The target is a family 16 glycoside hydrolase from Chloroflexus.

Target sequence: MPSVQALATEVAALFAGARRVFYDEFADNRNAWFTGVFQEVELDVIEDGVFKVFWTGRGTSYELYELSSFTDFIAEVDCRIARGGGDGSCALVFAHQKDVGFYKFELFIDYYRLSVIAAAGDPVVLAEGDPRRLTTGDTFNRLHVIRQGERIRVFINDGLVAEVNDTTYPSGRIGVSTACYRAEGGVEVQFDNFAIWSLP

Starting minibinder: GIFFVNDKIEEAFDEDGELKKYDRDDTDEDGESDLSNEELLEKFQKAFALVSDDPEEQEKLKEQLEKVLKAMEERRKAREQ

Predicted starting complex, target first:
């Protein structure tokens, strides 16, 4: 079985060979993310060096990097459920194909899930469980996804939490997502350091 | 994970499995609301009160929301030119 050091060496080599296509530290809204009130239930702002999403009711939404699609990539974001704890989640979305579907790598306060989402039909869970390496306290956690052909590896704070093979969506757009599962709302999610690399 | 968390996630999509967020590929509008600014303020403040009773935090939310609503109105006016 490969050691933690062997995996870390492999991942470092992938980053060294990758081209960073996009990076946003959310210092301003130069990349034209949606800000404002969305559908009476969601407030989106870029402030204090982060992208903040506050929910007043149950729902889910996403924002995409819209300038290209990706087949093989590394995607990464720092996220934090700043309010509302167990009623919220933050996620990376990838291989998004309009009106067809996408993958969602979702982090809750004590649980992760990797799902295949279809525009018509029920979500399919590919992996789920203990996120293992969460930071202590109310701080940011780093999500990243490495996609190479069918192979999808998902990480929390540089620790691999799942590896699956799936061919449902071979390519598409990449973005970030939030959800609130509490009918009364009160969830705030924050994002920082959203980045995408293409792999050769 | 626990089962009720999974059930809550399924409720987060509409009946067609579509996400409820503005998508730039489909952008004709800035996510218009049927509620007045006062009604939106009230709704957001009620939800925020579930997670904070600090007056300073509540004032910050109000200022942030008012700034956002003003910016949305300015964008709407610009499109009407």
């Amino acid at each position: 079985m490969p050691s933690v050091q062997a995996l870390a060496t492999e991942v470092a080599a992938l980053f060294a060979g990758a081209r960073r296509v996009f990076y946003d530290e959310f210092a301003d809204n130069r990349n034209a993310w949606f800000t404002g009130v969305f559908q009476e239930v969601e407030l989106d702002v870029i402030e204090d060096g982060v992208f903040k999403v506050f929910w007043t009711g149950r729902g889910t939404s996403y924002e995409l990097y819209e300038l290209s699609s990706f087949t093989d990539f590394i995607a990464e974001v720092d996220c934090r459920i700043a309010r509302g704890g167990g009623d919220g989640s933050c996620a990376l979305v990838f291989a998004h194909q309009k009106d067809v579907g996408f993958y969602k790598f979702e982090l809750f306060i004590d649980y992760y899930r990797l799902s295949v989402i279809a525009a018509a039909g029920d979500p399919v869970v590919l992996a789920e469980g203990d996120p293992r390496r969460l930071t202590t306290g109310d701080t940011f956690n780093r999500l990243h996804v490495i996609r190479q052909g069918e192979r999808i590896r998902v990480f929390i704070n540089d620790g691999l939490v799942a590896e699956v093979n799936d061919t449902t969506y071979p390519s598409g757009r990449i973005g970030v997502s939030t959800a609130c599962y509490r009918a009364e709302g009160g969830v705030e999610v924050q994002f920082d350091n959203f980045a995408i690399w293409s792999l050769p | 994970g626990i089962f009720f968390v999974n059930d809550k996630i399924e409720e987060a999509f509409d009946e067609d499995g579509e996400l409820k967020k503005y998508d730039r590929d489909d952008t004709d509008e800035d996510g218009e609301s049927d509620l007045s600014n006062e009604e939106l303020l009230e709704k957001f403040q009620k939800a925020f009160a579930l997670v904070s009773d600090d007056p300073e935090e509540q004032e910050k939310l109000k200022e942030q929301l008012e700034k956002v609503l003003k910016a949305m109105e300015e964008r709407r006016k610009a499109r009407e030119q």

All structures and changes in binding described here are computed predictions, not measurements.

The first mutant carries L50Y in the binder's first helix, where Leu50 rests against the target's Glu184. It is predicted to bind about as well as the starting design, which remains the baseline. The binder shifts and Tyr50 meets target Arg182 instead, apparently an even trade.

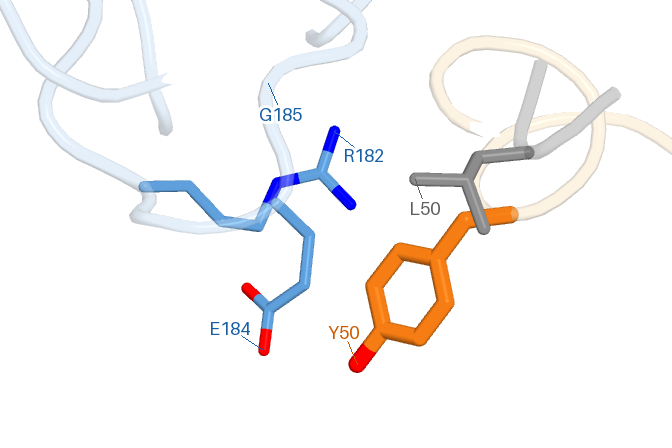
L50Y near target Arg182 and Glu184, with the old side chain gray, the new one orange and the target's residues blue. In every panel, a dashed line is a polar contact in that particular model; the text counts only contacts that most of the models share.

Next come F13P, L40V and A47G together. Phe13, on the first strand, touches target Thr60; on the first helix, Leu40 meets target Val37 and Glu40, and Ala47 meets Phe54 and Thr56. This mutant is predicted to bind worse and cannot be placed reliably. Proline may disrupt the strand, and valine and glycine may loosen the helix, but their effects can't be separated.

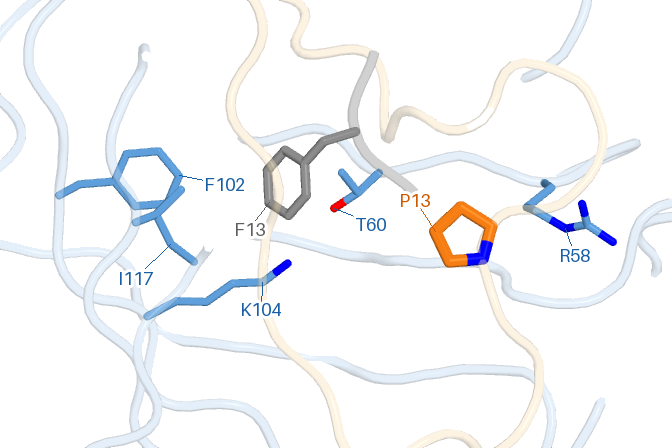
F13P, laid onto the baseline's pose, near target Arg58 and Thr60.

R24K changes a binder loop residue with no stable partner on the target. Predicted binding is essentially unchanged. Lys24 keeps the positive charge and only grazes target Asp99.

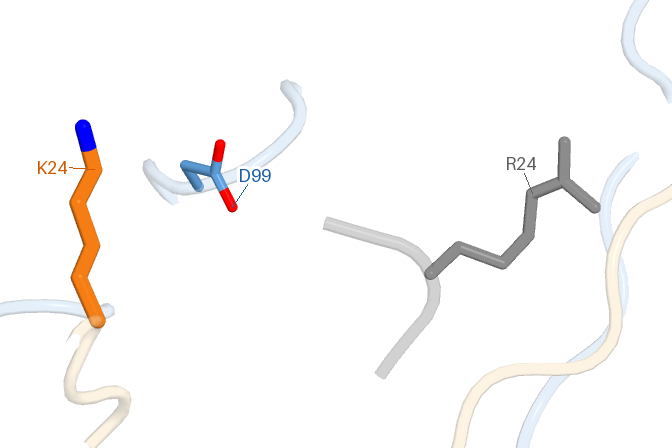
R24K beside target Asp99.

Another mutant combines L19I, D26N and F48Y. Leu19, on the second strand, brushes target Thr60, loop residue Asp26 brushes target Lys98, and Phe48, on the first helix, lies against target Phe54 and Arg83. The prediction stays about level. In a shifted pose, Ile19 packs against target Gly59, Thr60 and Tyr181, Asn26 has no lasting contact, and Tyr48 adds a hydrogen bond to Arg83. The contacts don't explain why these additions bring no gain.

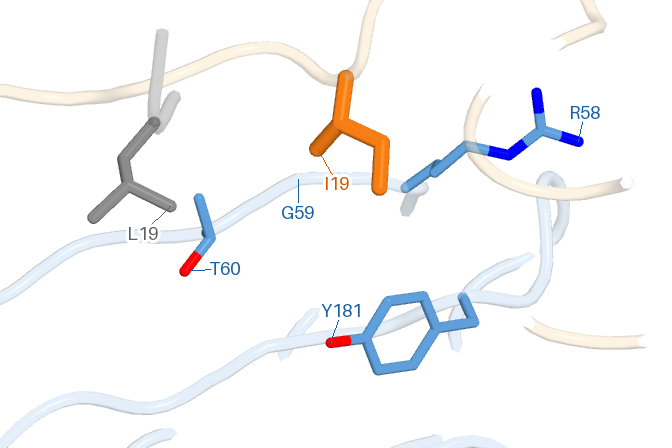
L19I with target Gly59, Thr60 and Tyr181.

I9R puts a charge on the first strand, where Ile9 touches target Arg113. The mutant is expected to bind much like the baseline. Arg9 finds no steady partner, but the binder moves and its Lys43 forms a salt bridge with target Glu40, which may compensate.

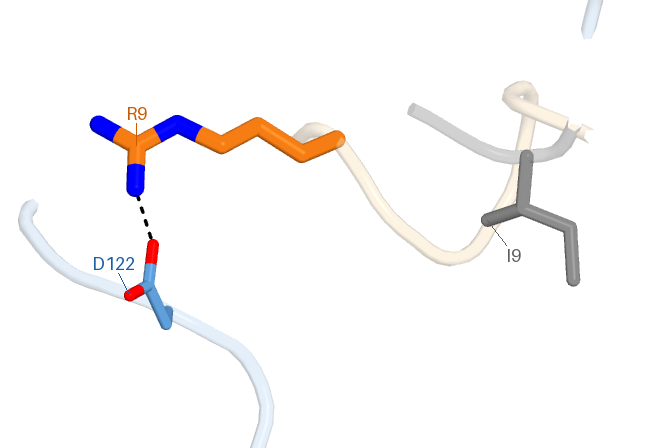
I9R near target Asp122.

F44V shrinks a first-helix residue that lies across target Val37, Glu42, Leu43, Phe54 and Thr56. Binding is predicted to be worse, and no dependable pose emerges. Valine is probably too short to cover this largely hydrophobic patch on the target's strands.

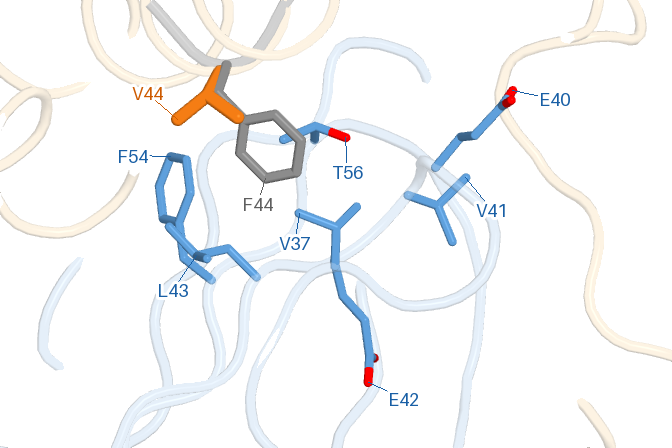
F44V among target Val37, Leu43, Phe54 and Thr56.

On the second helix, L61F replaces a leucine that only just reaches target Leu43. This mutant is predicted to bind far better and becomes the baseline. Phe61 packs against both Leu43 and Phe54 of the target, which also touch the binder's Phe44. The larger ring likely fills space that leucine left open, extending the same hydrophobic cluster. Binder Val51 also gains a backbone hydrogen bond to target Arg83.

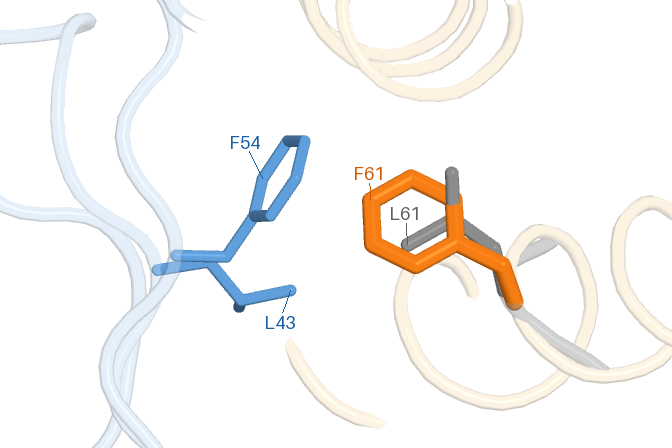
L61F beside target Leu43 and Phe54.

With Phe61 carried forward, N6F alters a first-strand asparagine that lacks a regular target contact. There is little difference in predicted binding. The binder shifts and Phe6 settles among target residues including Phe22, Trp33, Tyr65 and Phe194, so an attractive aromatic cluster in a model need not mean an advantage.

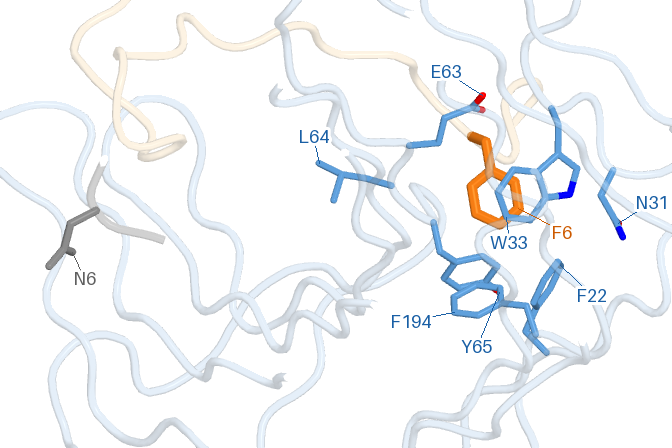
N6F among target Phe22, Trp33, Tyr65 and Phe194.

V5W, F44N and K60M arrive together. In this baseline, neither Val5 in the opening loop nor Lys60 on the second helix holds a target contact, while Phe44 covers the patch around target Leu43 and Phe54. The prediction is far worse binding, with no trustworthy placement. Putting a small polar asparagine on that patch is a plausible cause, consistent with F44V, though the other changes may contribute.

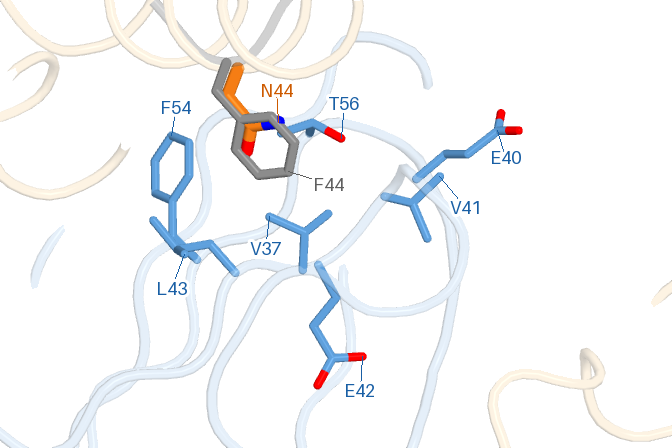
F44N with target Val37, Leu43, Phe54 and Thr56.

V5M changes only the unengaged Val5. Predicted binding holds about steady. Although the pose moves, Met5 also makes no lasting contact, which probably explains the indifference.

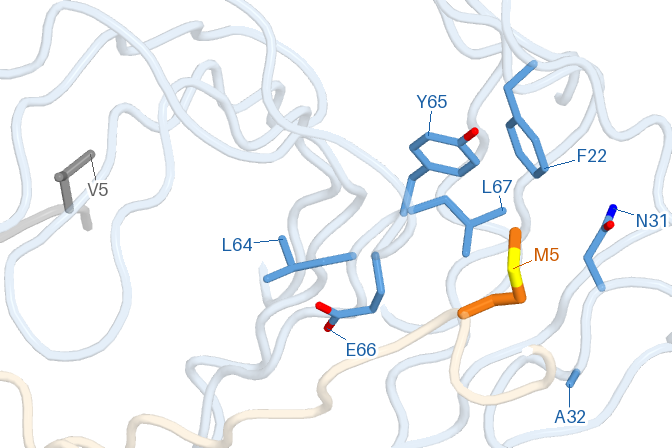
V5M near target Phe22, Ala32 and Tyr65.

The next mutant groups L35K, F48W and M72I. Loop residue Leu35 touches target Glu40 and makes a backbone hydrogen bond to it, Phe48 meets target Phe54 and Arg83, and Met72, on the second helix, covers target Gly36 and Val37. Together they are predicted to bind far worse. The pose shifts and Lys35 trades the hydrogen bond for a salt bridge, while Trp48 and Ile72 keep their predecessors' partners. Bulky tryptophan or branched isoleucine may fit less well, but the contacts single out no culprit.

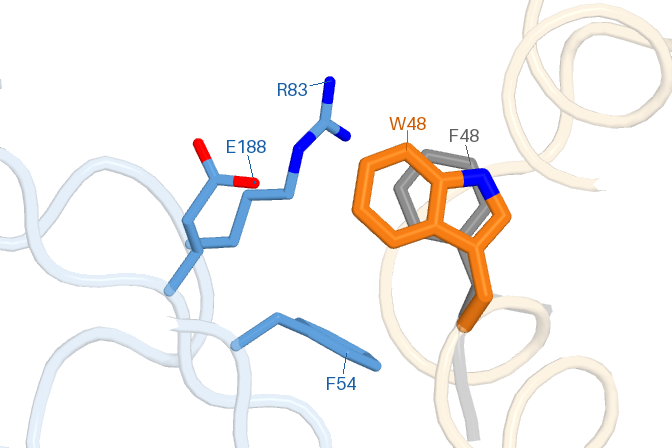
F48W with target Phe54, Arg83 and Glu188.

E11L removes a first-strand charge that rests against target Arg58. Modelled binding is about the same. Leu11 packs against target Thr60 and pairs with its backbone, and binder Asp7 pairs with target Leu64. In this altered pose, however, binder Asp34 and Leu35 lose their hydrogen bonds to target Glu40, perhaps cancelling the gains.

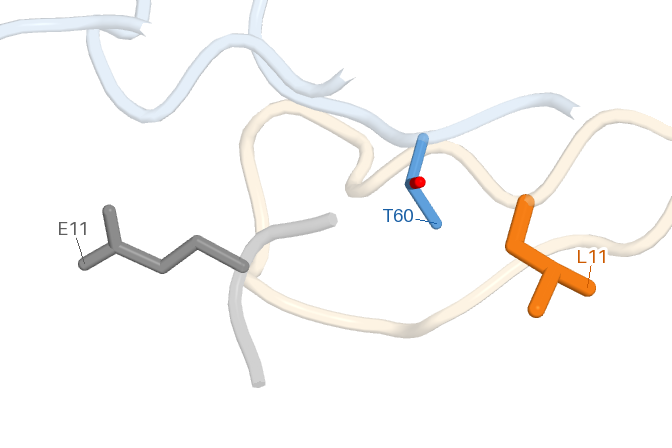
E11L beside target Thr60.

F3G strips the ring from an opening-loop residue with no consistent target contact. The mutant is predicted to bind comparably to the baseline. Gly3 skims target Leu67 as the binder repositions, and the ring was presumably contributing little.

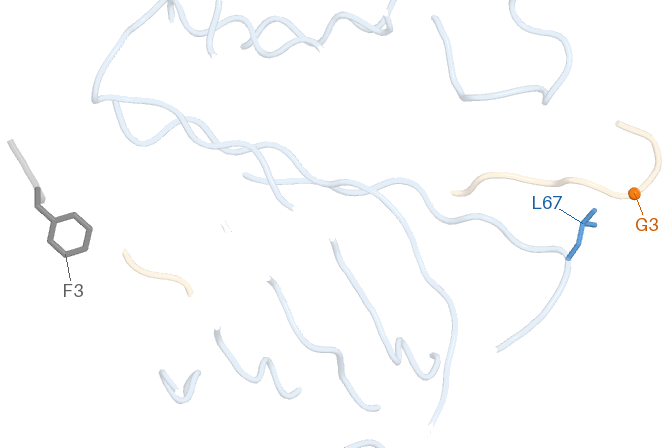
F3G near target Leu67.

L35M swaps the loop leucine that holds target Glu40. The predicted effect is negligible. Despite a shift, Met35 retains both the packing and the backbone hydrogen bond, suggesting that either hydrophobic side chain will serve.

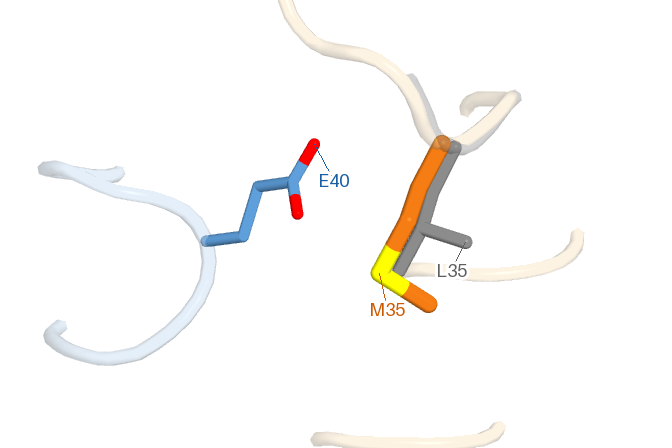
L35M beside target Glu40.

F44L puts leucine in place of the ring spanning target Val37, Glu40 through Leu43, Phe54 and Thr56. It is predicted to bind far worse. Leu44 still reaches Val37, Leu43 and Thr56 but loses the rest, including Phe54, and binder Leu35 loses its hydrogen bond to Glu40. Hydrophobicity alone seems insufficient: this site appears to need the breadth of an aromatic ring.

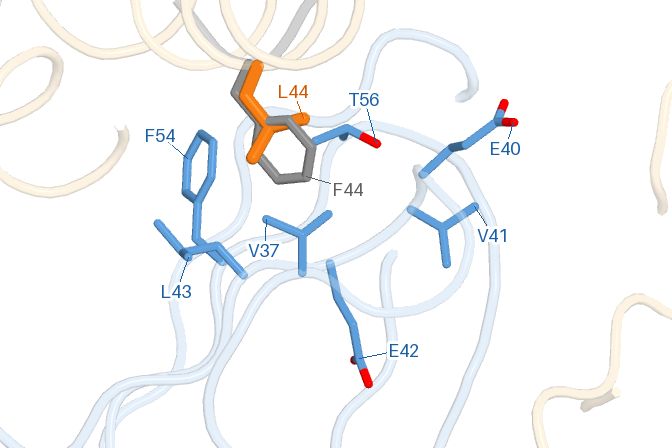
F44L among target Val37, Leu43, Phe54 and Thr56.

R24Q neutralizes the loop arginine, which has no settled contact in this baseline. Expected binding hardly moves. Gln24 is just as unengaged, and binder Tyr22 picks up target Phe102 and Ile117 in a shifted pose without evident benefit.

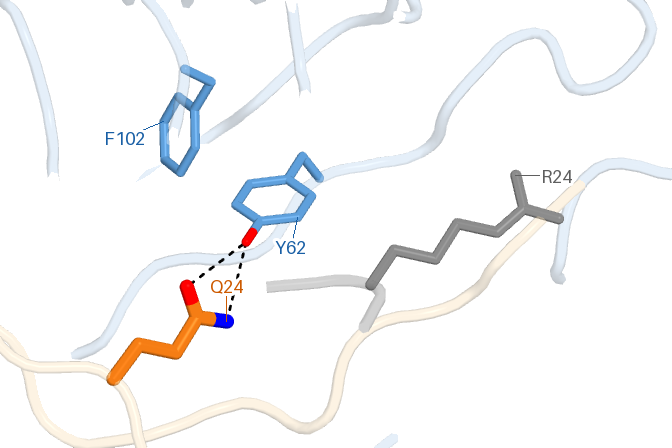
R24Q with target Tyr62 and Phe102.

E10V, S33E and Q64M change separate parts of the binder. Glu10, on the first strand, has no steady partner, loop residue Ser33 hydrogen-bonds to target Glu40, and Gln64, on the second helix, touches target Val45 and hydrogen-bonds to Glu47. This mutant is predicted to bind better, and all three changes join the baseline.

Val10 now packs against target Phe38, Glu42, Trp55 and Ser61, a partly aromatic site that probably suits valine better than a glutamate facing the acidic Glu42. Met64 joins the cluster on target Leu43, while Glu33 only brushes Glu40. As the pose shifts, binder Phe3, Phe4 and Val5 reach target Ala32, Phe34 and Phe22, respectively. Added hydrophobic packing is a likely reason for the gain, but no single change can be credited.

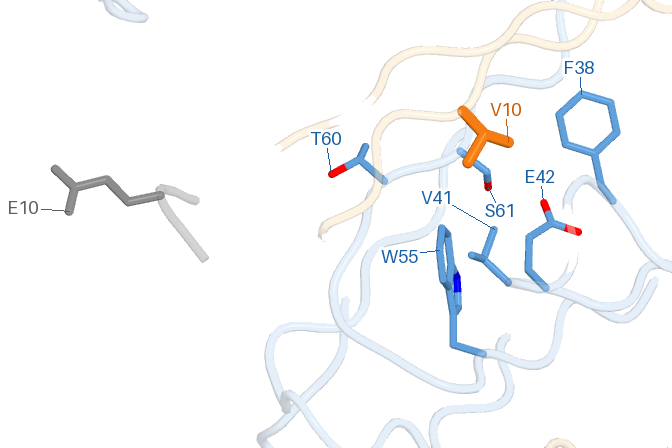
E10V among target Phe38, Glu42, Trp55 and Ser61.

The best design overall carries E10V, S33E, L61F and Q64M. It is predicted to bind far better than the start, with a confidently modelled interface.

Final sequence: GIFFVNDKIVEAFDEDGELKKYDRDDTDEDGEEDLSNEELLEKFQKAFALVSDDPEEQEKFKEMLEKVLKAMEERRKAREQ

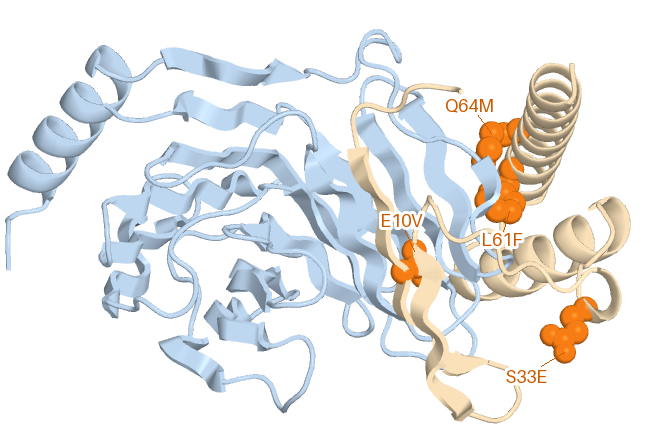
The final complex, with the target pale blue, the binder pale orange and side chains that differ from the start as orange spheres.

Above all, the predictions favor a binder that covers the target's Leu43 and Phe54 with aromatic rings. The clearest evidence is at binder positions 44 and 61, where phenylalanine is strongly preferred over leucine. Around them, the binder's Ala47, Phe48, Met64, Leu65, Val68 and Met72 form a hydrophobic face extending to target Gly36 and Val37. Polar contacts line its edges, including a salt bridge from binder Glu57 to target Arg83 and a backbone hydrogen bond to target Glu40 from position 35, where leucine or methionine fits.

In the final model, the binder's first strand also pairs with the target's backbone at Thr60, Tyr62 and Leu64, with a small hydrophobic residue at position 10 facing target Phe38 and Trp55. Val10, like Met64, is supported only as part of a combination.

The predictions argue against smaller or polar residues at position 44, and against the combinations F13P/L40V/A47G and L35K/F48W/M72I. Single changes tried at binder positions 3, 5, 6, 9, 11, 24 and 50 make little difference even when they add contacts, so the priority is a close aromatic fit over the central hydrophobic patch.